# Variants of a nanobody against a bacterial DksA/TraR zinc finger protein

The target was a bacterial zinc finger DksA/TraR C4-type domain-containing protein.

Target sequence: MDSLAREARDALVQRGERLRSRARPPPSVPEPGSLLSEAERQELLDIDAALQRIAGGQFGRCERCGGAMGRHRLRAIPEARYCMTCATLGR

Starting nanobody, numbered sequentially along the chain: QVQLVESGGGMVQPGGSLRLSCAASGFILNVLLMSWVRRAPGKGPEWVSDIVYDGDSEWYADSVKGRFTISRDNAKNTLYLQMNSLKPEDTALYYCAREAKIGGVGRIHWGQGTQVTVSS

This is the structural model for those sequences.
Amino acid sequence: MDSLAREARDALVQRGERLRSRARPPPSVPEPGSLLSEAERQELLDIDAALQRIAGGQFGRCERCGGAMGRHRLRAIPEARYCMTCATLGR
Amino acid sequence: QVQLVESGGGMVQPGGSLRLSCAASGFILNVLLMSWVRRAPGKGPEWVSDIVYDGDSEWYADSVKGRFTISRDNAKNTLYLQMNSLKPEDTALYYCAREAKIGGVGRIHWGQGTQVTVSS
Repeated sequence: MDSLAREARDALVQRGERLRSRARPPPSVPEPGSLLSEAERQELLDIDAALQRIAGGQFGRCERCGGAMGRHRLRAIPEARYCMTCATLGR
Repeated sequence: QVQLVESGGGMVQPGGSLRLSCAASGFILNVLLMSWVRRAPGKGPEWVSDIVYDGDSEWYADSVKGRFTISRDNAKNTLYLQMNSLKPEDTALYYCAREAKIGGVGRIHWGQGTQVTVSS
């Protein structure tokens, strides 16, 4: 696993843990008042998918075409699913 | 209700130059990257260049490196592509894009494109 993939994994794990802690009520607050928004739920799904790609040696590979995504974009958005060219197809 | 509008396309002879502009209207928060992507006749889309929204880092596809320069003017909400030494294979519809995060989720906003035709 290269250094960018390791950096991405660590960042995604931390982001996922923060979101999961907000989804579960703390012991001192029995009411479920910290449920995730739709956007936060989608973020968690994207994070988990990216962690699966990292674990499977597919970090930075487009889910549609399998092509490599730009390293600079992956540093900013490690949970990105599609390369820029395939993203135009989803327009 | 963000709109991206490209302009500056047209017909040029090989070796010529064009400067494309992409003006944004509306309001997009948390923009991370701005990009140019092109689609040649009968081909799929090809990434051309990226620039960070806030900083000086830029990247180019090998096919355009040394000939194209991406730049931006954030005060005018405008992205540019200076294209020099144009070749017939640069003929394409050129789209701009802005990639932002909204609630932690990446969103890409696309323009409608501007046509560049390089032919003698």

All structures and binding outcomes were computed, and none was measured.

## 1. p.Gly106Val

The mutation p.Gly106Val added a small branched side chain to the binder's CDR3 loop, where glycine had made no lasting contact with the target. This variant was predicted to bind more strongly than the starting nanobody and became the working design.

Val106 rested against target Ile77 and Glu79, while binder Lys101 lost its contact with that isoleucine. The valine probably helped by covering surface that glycine could not reach.

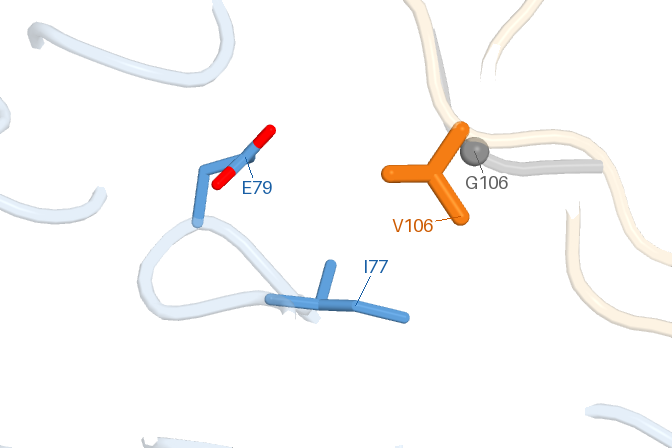
Close-up of p.Gly106Val, with the old residue in gray, the new side chain in orange and target Ile77 and Glu79 in blue. Each close-up shows one of several predicted models, with close polar atoms joined by dashes; the text follows the consensus of the predictions, so the two can differ.

## 2. p.Val105His

The neighboring CDR3 residue, Val105, lay against Ala39, Gln42 and Glu43 on a target helix. With p.Val105His, the binder was expected to bind less well, so valine stayed.

The variant could not be placed reliably on the target, leaving its contacts unknown. A larger, more polar imidazole ring may have fitted poorly where the compact valine had sat.

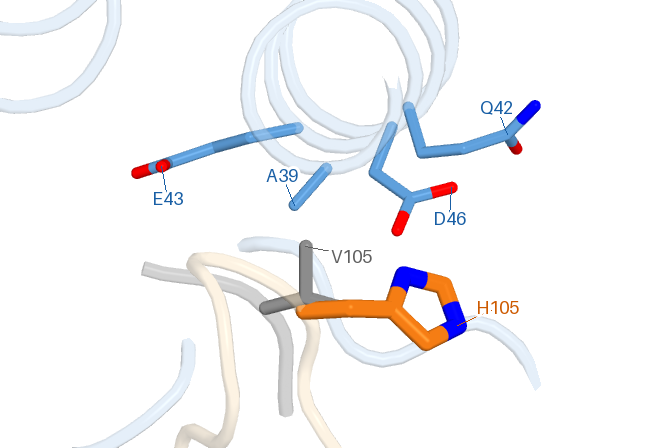
Close-up of p.Val105His with target Ala39, Gln42, Glu43 and Asp46.

## 3. p.Lys101Arg

The binder was altered by p.Lys101Arg in CDR3, where lysine had formed a salt bridge with target Glu79 while lying near the similarly charged target Arg15. Its predicted grip tightened greatly, and the mutation joined Val106 in the working design.

Arg101 kept both the salt bridge and the proximity to Arg15, and added a hydrogen bond to the backbone of target Ala76. Elsewhere, binder Trp47 met target His72, and binder Glu99 lost its packing against target Arg73 but remained paired with its charge. Arginine's broad guanidinium group can donate hydrogen bonds in several directions, which probably let it hold a carboxylate and a backbone carbonyl together.

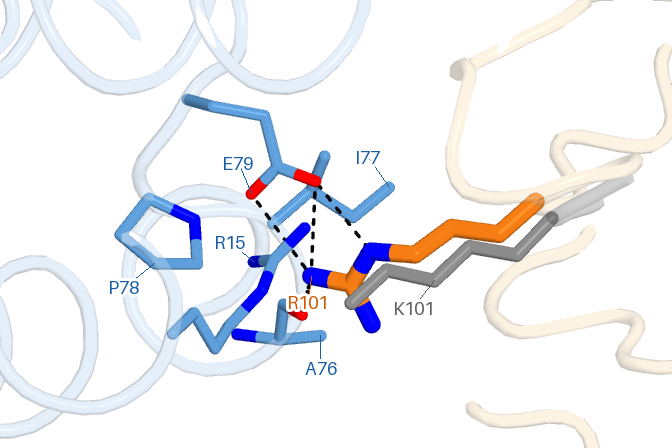
Close-up of p.Lys101Arg with target Arg15, Ala76, Ile77, Pro78 and Glu79.

## 4. p.Arg101Tyr

With p.Arg101Tyr, a neutral aromatic residue replaced the arginine that linked target Ala76 and Glu79. Computed binding dropped sharply, and the working design kept arginine.

Tyr101 lay against Glu79 and hydrogen-bonded to it, but the salt bridge and the backbone bond were gone. Removing the positive charge near target Arg15 apparently fell well short of repaying those losses.

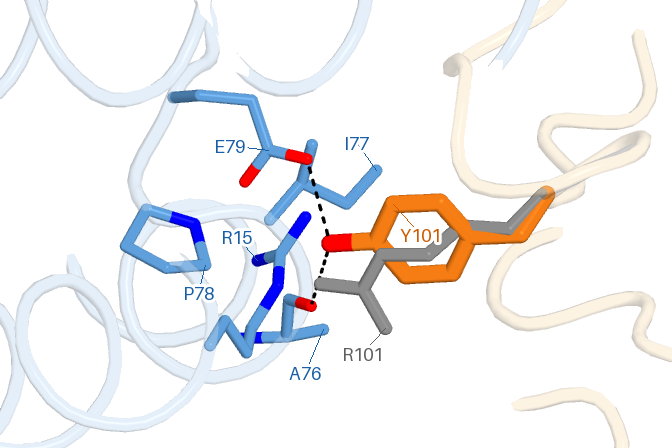
Close-up of p.Arg101Tyr with target Arg15, Ala76, Ile77, Pro78 and Glu79.

## 5. p.Arg101Glu

The mutation p.Arg101Glu reversed the charge of the same CDR3 residue, which had paired with target Glu79 close to target Arg15. The modelled complex appeared far less stable than that of the working design, and the variant was set aside.

No dependable binding arrangement emerged. Glutamate could in principle attract Arg15, but it probably faced repulsion from Glu79, and it could not donate a hydrogen bond to the target backbone.

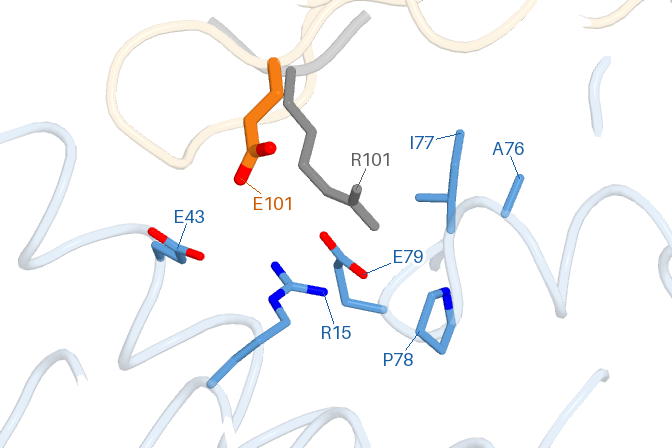
Close-up of p.Arg101Glu with target Arg15, Glu43, Ala76, Ile77, Pro78 and Glu79.

## 6. p.Val105Ile

The conservative mutation p.Val105Ile added one carbon to the CDR3 side chain facing target Ala39, Gln42 and Glu43. This binder was predicted to bind more weakly than the working design and was not kept.

Isoleucine touched the same residues, so the contacts did not explain the decline. Taken with the histidine variant, it suggested that this spot on the helix had little room for anything larger than valine.

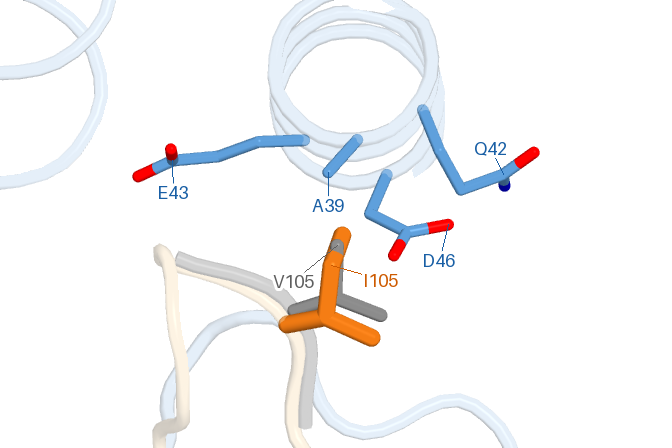
Close-up of p.Val105Ile with target Ala39, Gln42, Glu43 and Asp46.

## 7. p.Glu99Gly

Glu99 in CDR3 formed a salt bridge with target Arg73 and leaned on target Ile77. Once p.Glu99Gly removed its side chain, the binder was expected to bind far worse, and glutamate was retained.

The variant's position on the target was uncertain. Glycine could supply neither the charge nor the packing, and its extra backbone freedom may also have unsettled the loop.

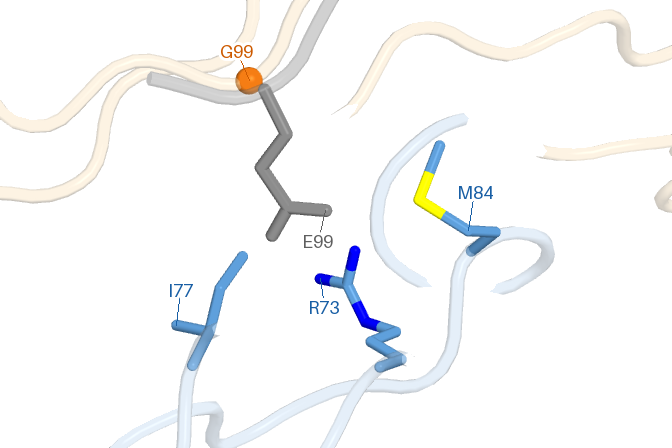
Close-up of p.Glu99Gly with target Arg73, Ile77 and Met84.

## 8. p.Glu99Asp

The mutation p.Glu99Asp preserved the negative charge facing target Arg73 and Ile77 but shortened the side chain by one methylene group. The binder's modelled hold loosened, and the working design was unchanged.

Asp99 still made the salt bridge and touched Ile77, but a hydrogen bond from the backbone of binder Pro45 to target Thr85 disappeared. One possibility was that the partners shifted to accommodate the shorter reach. The milder penalty than with glycine suggested that charge and length both mattered.

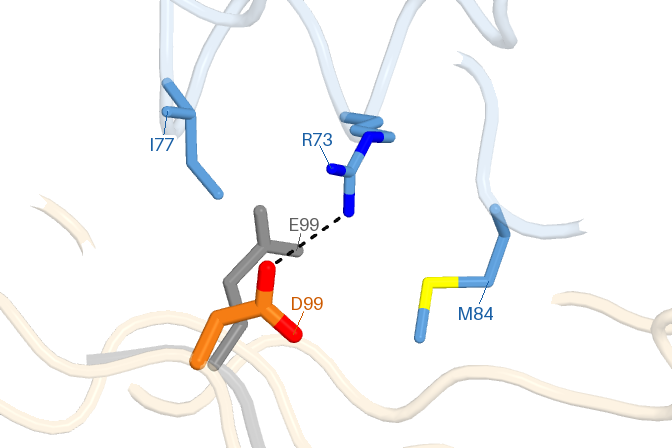
Close-up of p.Glu99Asp with target Arg73, Ile77 and Met84.

## 9. p.Gly104Lys

Gly104 in CDR3 only grazed target Arg15, Glu43 and Glu79. Given p.Gly104Lys, which introduced a long, positively charged side chain, predicted binding fell steeply, so glycine remained.

The modelled complex was too uncertain to read contacts from. Although acidic target residues lay nearby, the loop may have needed glycine's small size or its ability to adopt backbone angles that strain other residues.

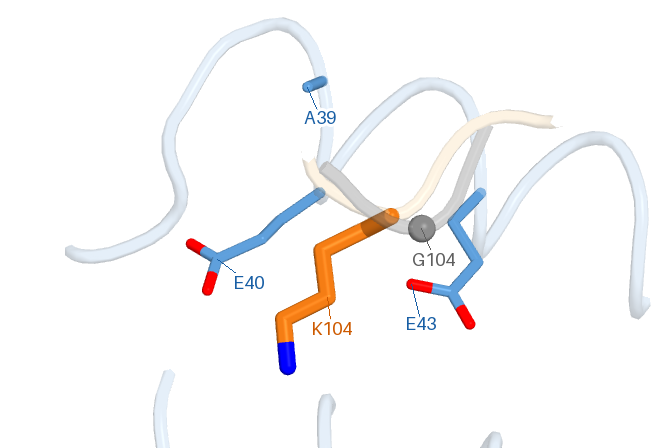
Close-up of p.Gly104Lys with target Ala39, Glu40 and Glu43.

## 10. p.Arg101Asn

The mutation p.Arg101Asn put a short, neutral amide in place of the CDR3 arginine that reached target Glu79 and the backbone of Ala76. Carrying it, the computed complex appeared much less stable than that of the working design, and Arg101 stayed.

No trustworthy placement was obtained. Asparagine can donate hydrogen bonds, but it probably lacked the necessary reach and charge. Of the residues tried here, only arginine combined a long, positive side chain with a broad hydrogen-bonding tip.

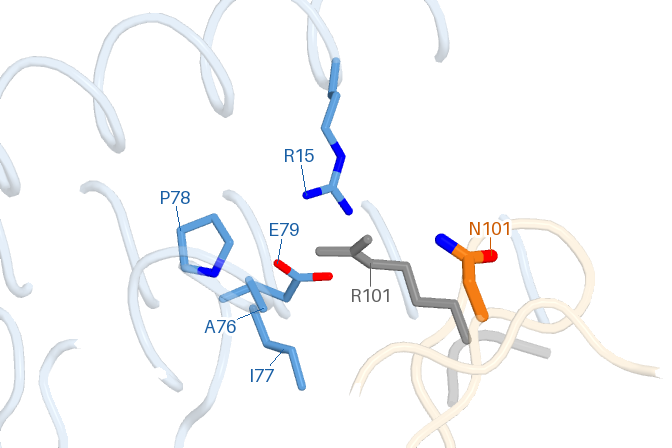
Close-up of p.Arg101Asn with target Arg15, Ala76, Ile77, Pro78 and Glu79.

## 11. p.Ala97Trp

At the base of CDR3, p.Ala97Trp placed a bulky indole where alanine had just brushed target Met84. This variant was predicted to bind far more weakly than the working design and was discarded.

Trp97 pressed against target Met84 and Thr88, and binder Glu99 regained its packing against target Arg73. However, binder Pro45 lost its backbone hydrogen bond to target Thr85 and its contacts with Thr88 and Leu89. The ring seemed to act as a wedge between the target helix and the nanobody framework, gaining local contact at the expense of the wider fit.

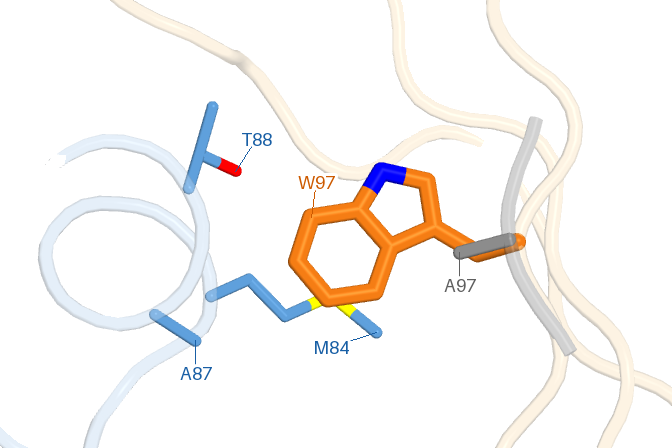
Close-up of p.Ala97Trp with target Met84, Ala87 and Thr88.

## 12. p.Gly104Asp

The mutation p.Gly104Asp brought a short acidic side chain to the CDR3 position that skimmed target Arg15, Glu43 and Glu79. With this change, the binder was expected to bind much worse, and Gly104 was kept.

The prediction did not settle on a clear complex. Repulsion from the target glutamates was possible, but lysine had also fared badly. Large penalties for both charges pointed more toward limited space or a backbone shape that needed glycine.

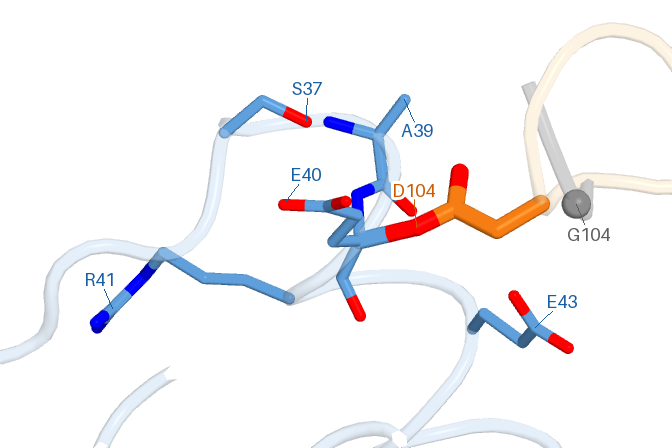
Close-up of p.Gly104Asp with target Ser37, Ala39, Glu40, Arg41 and Glu43.

## 13. p.Asp50Ser

The binder's CDR2 was altered by p.Asp50Ser, at an aspartate that lay against target His72 and hydrogen-bonded to it. The predicted grip weakened, and the mutation was not carried forward.

Ser50 made no persistent contact. Binder Ser57 took over touching and hydrogen-bonding to His72, and binder Val37 met target Thr88. Meanwhile, binder Trp47 parted from His72, Val106 parted from target Glu79, and Pro45 lost its backbone bond to target Thr85. Serine was probably too short to stand in for aspartate, and the rearrangement apparently did not make up the difference.

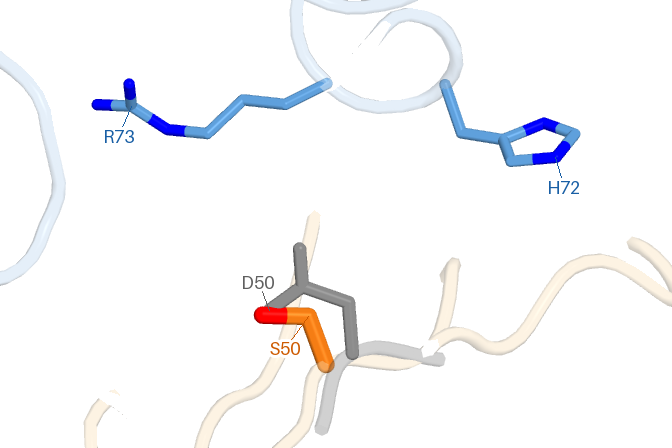
Close-up of p.Asp50Ser with target His72 and Arg73.

## 14. p.Leu32Tyr

Leu32 in CDR1 made a hydrophobic contact with target Ile77. With p.Leu32Tyr, computed binding declined markedly, so the working design retained leucine.

The variant had no well-defined position on the target. Binder Glu99 and Val106 also gathered around Ile77 in the working design, so a long, rigid ring with a polar tip may have been hard to accommodate.

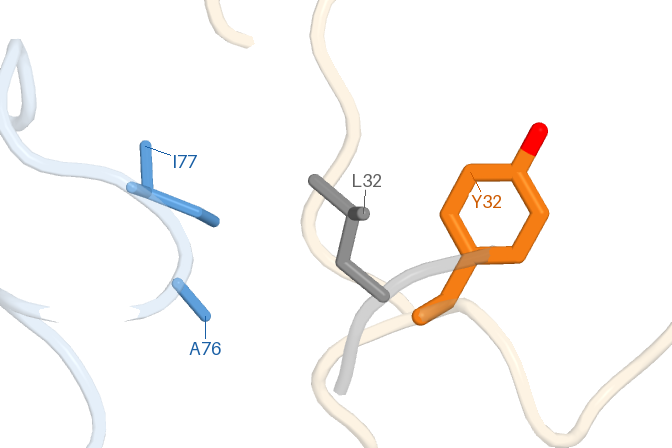
Close-up of p.Leu32Tyr with target Ala76 and Ile77.

## 15. p.Ile108Val

The mutation p.Ile108Val trimmed one carbon from a CDR3 residue that had only glancing contact with target Arg73 and Ala87. The modelled complex appeared less stable than that of the working design, and isoleucine stayed.

Val108 had no consistent contact with the target, although binder Glu99 gained packing against Arg73. These small changes did not clearly explain the result. Isoleucine may have filled space beside the interface or supported the loop's shape.

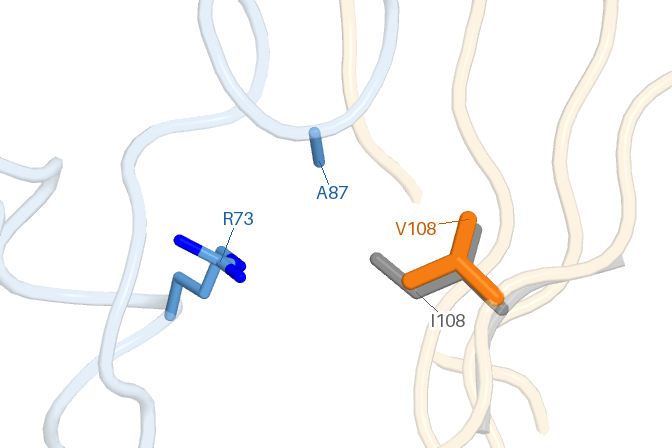
Close-up of p.Ile108Val with target Arg73 and Ala87.

## 16. p.Ala97Phe

With p.Ala97Phe, a phenyl ring was added to the CDR3 alanine that lightly touched target Met84. This binder was predicted to bind more weakly than the working design and was set aside.

Phe97 reached target Met84, Thr88 and Arg91, and binder Arg39 gained a hydrogen bond to the backbone of Arg91. In exchange, binder Pro45 lost its backbone bond to target Thr85, while binder Trp47 and Trp110 lost contact with target His72 and Met84, respectively. As with tryptophan, added bulk probably disturbed the seating of the framework, though at a lower cost.

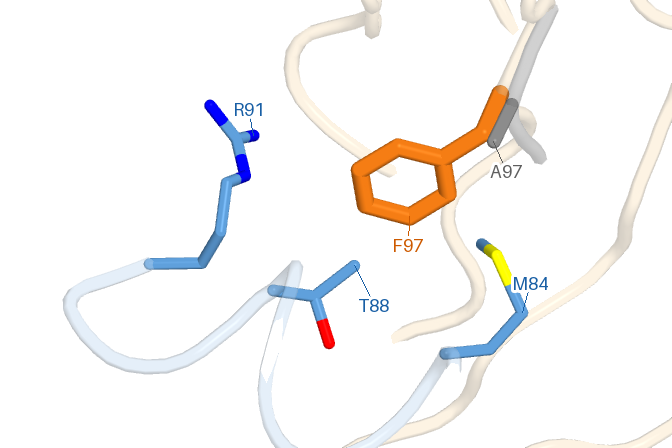
Close-up of p.Ala97Phe with target Met84, Thr88 and Arg91.

## 17. p.Ala97Tyr

The mutation p.Ala97Tyr placed a hydroxyl-bearing ring at the same position, where alanine had scarcely reached target Met84. The binder was then expected to bind far worse than the working design, which kept Ala97.

No reliable geometry was available to interpret. All three aromatic residues had lowered predicted binding, consistent with crowding. Tyrosine and tryptophan may have cost more than phenylalanine because they were larger and carried polar groups that needed partners.

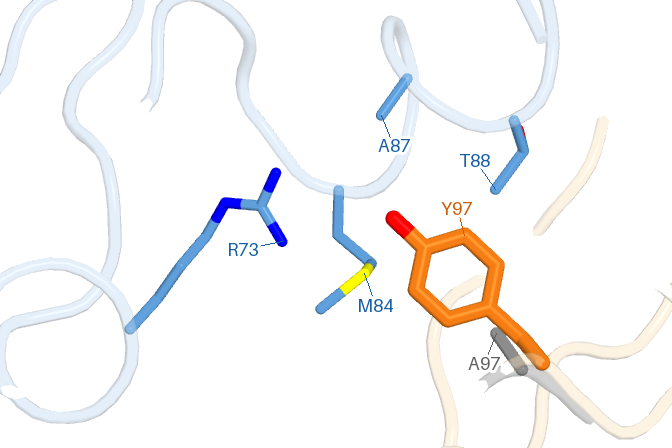
Close-up of p.Ala97Tyr with target Arg73, Met84, Ala87 and Thr88.

## 18. p.Ser57Gly

The binder was changed by p.Ser57Gly in CDR2, where the working design's serine had no sustained contact with the target. Its predicted grip tightened, and this variant became the working design.

Gly57 did not engage the target either. Binder Leu33 gained contact with target His72 as binder Trp47 lost it, an exchange that offered no clear explanation. Glycine may have acted indirectly by letting CDR2 adopt a less strained conformation.

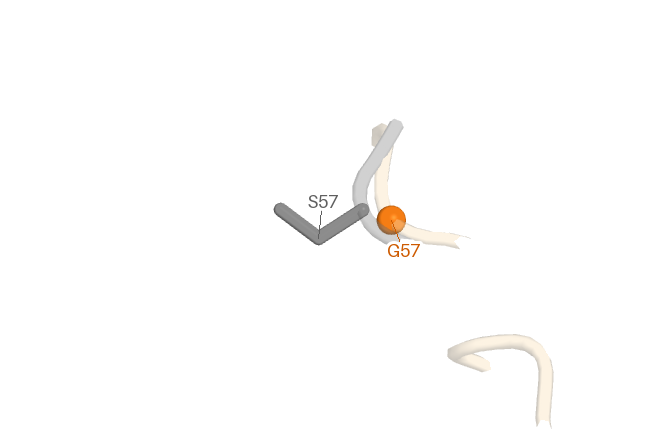
Close-up of p.Ser57Gly, with no target residue near enough to be drawn.

## 19. p.Ile108Pro

In the updated working design, CDR3 residue Ile108 made faint contact with target Arg73, Met84 and Ala87. Given p.Ile108Pro, computed binding dropped steeply, and isoleucine was retained.

Pro108 made no stable contact, and binder Leu33 and Val106 lost their packing against target His72 and Glu79, respectively. Like valine, proline offered less bulk than isoleucine. It also restricts the backbone and lacks an amide hydrogen, so distortion of CDR3 plausibly accounted for the larger penalty.

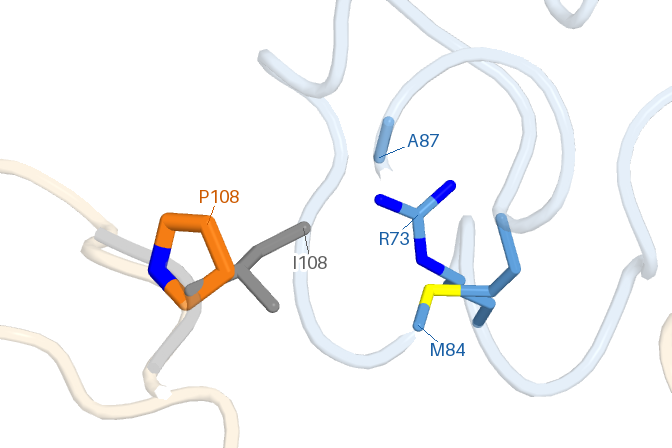
Close-up of p.Ile108Pro with target Arg73, Met84 and Ala87.

## The resulting design and what the predictions favored

The best design carried p.Ser57Gly, p.Lys101Arg and p.Gly106Val. It was predicted to bind far better than the starting nanobody, and its interface was modelled with confidence.

Final sequence: QVQLVESGGGMVQPGGSLRLSCAASGFILNVLLMSWVRRAPGKGPEWVSDIVYDGDGEWYADSVKGRFTISRDNAKNTLYLQMNSLKPEDTALYYCAREARIGGVVRIHWGQGTQVTVSS

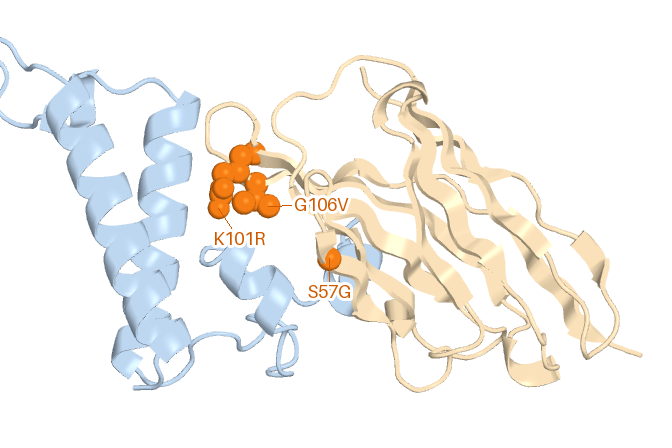
The whole final complex, with the target in pale blue, the binder in pale orange and the side chains that differ from the start as orange spheres.

The predictions favored a binder that surrounded target Ile77 with medium-sized hydrophobic residues, Leu32 and Val106, and flanked it with charged side chains of sufficient reach. Binder position 99 did best with glutamate, which paired with target Arg73. Position 101 did best with arginine, which engaged both target Glu79 and the Ala76 backbone. A compact valine at binder position 105 suited the target helix bearing Ala39, Gln42 and Glu43.

Around target His72, the predictions preferred a hydrogen-bonding aspartate to serine at binder position 50, alongside packing from binder Leu33 and Trp59. Framework residues Pro45, Trp47, Tyr95 and Trp110 covered the target stretch from Met84 to Arg91. These packing residues were not varied, so their best side chains remained untested.

Binder positions with little direct contact also mattered, with glycine favored at 57 and 104, alanine at 97 and isoleucine at 108. The changes to avoid, according to the predictions, were aromatic rings at 32 or 97, a charged side chain at 104, extra bulk at 105, shorter residues at 50, 99 or 108, and replacement of the arginine at 101.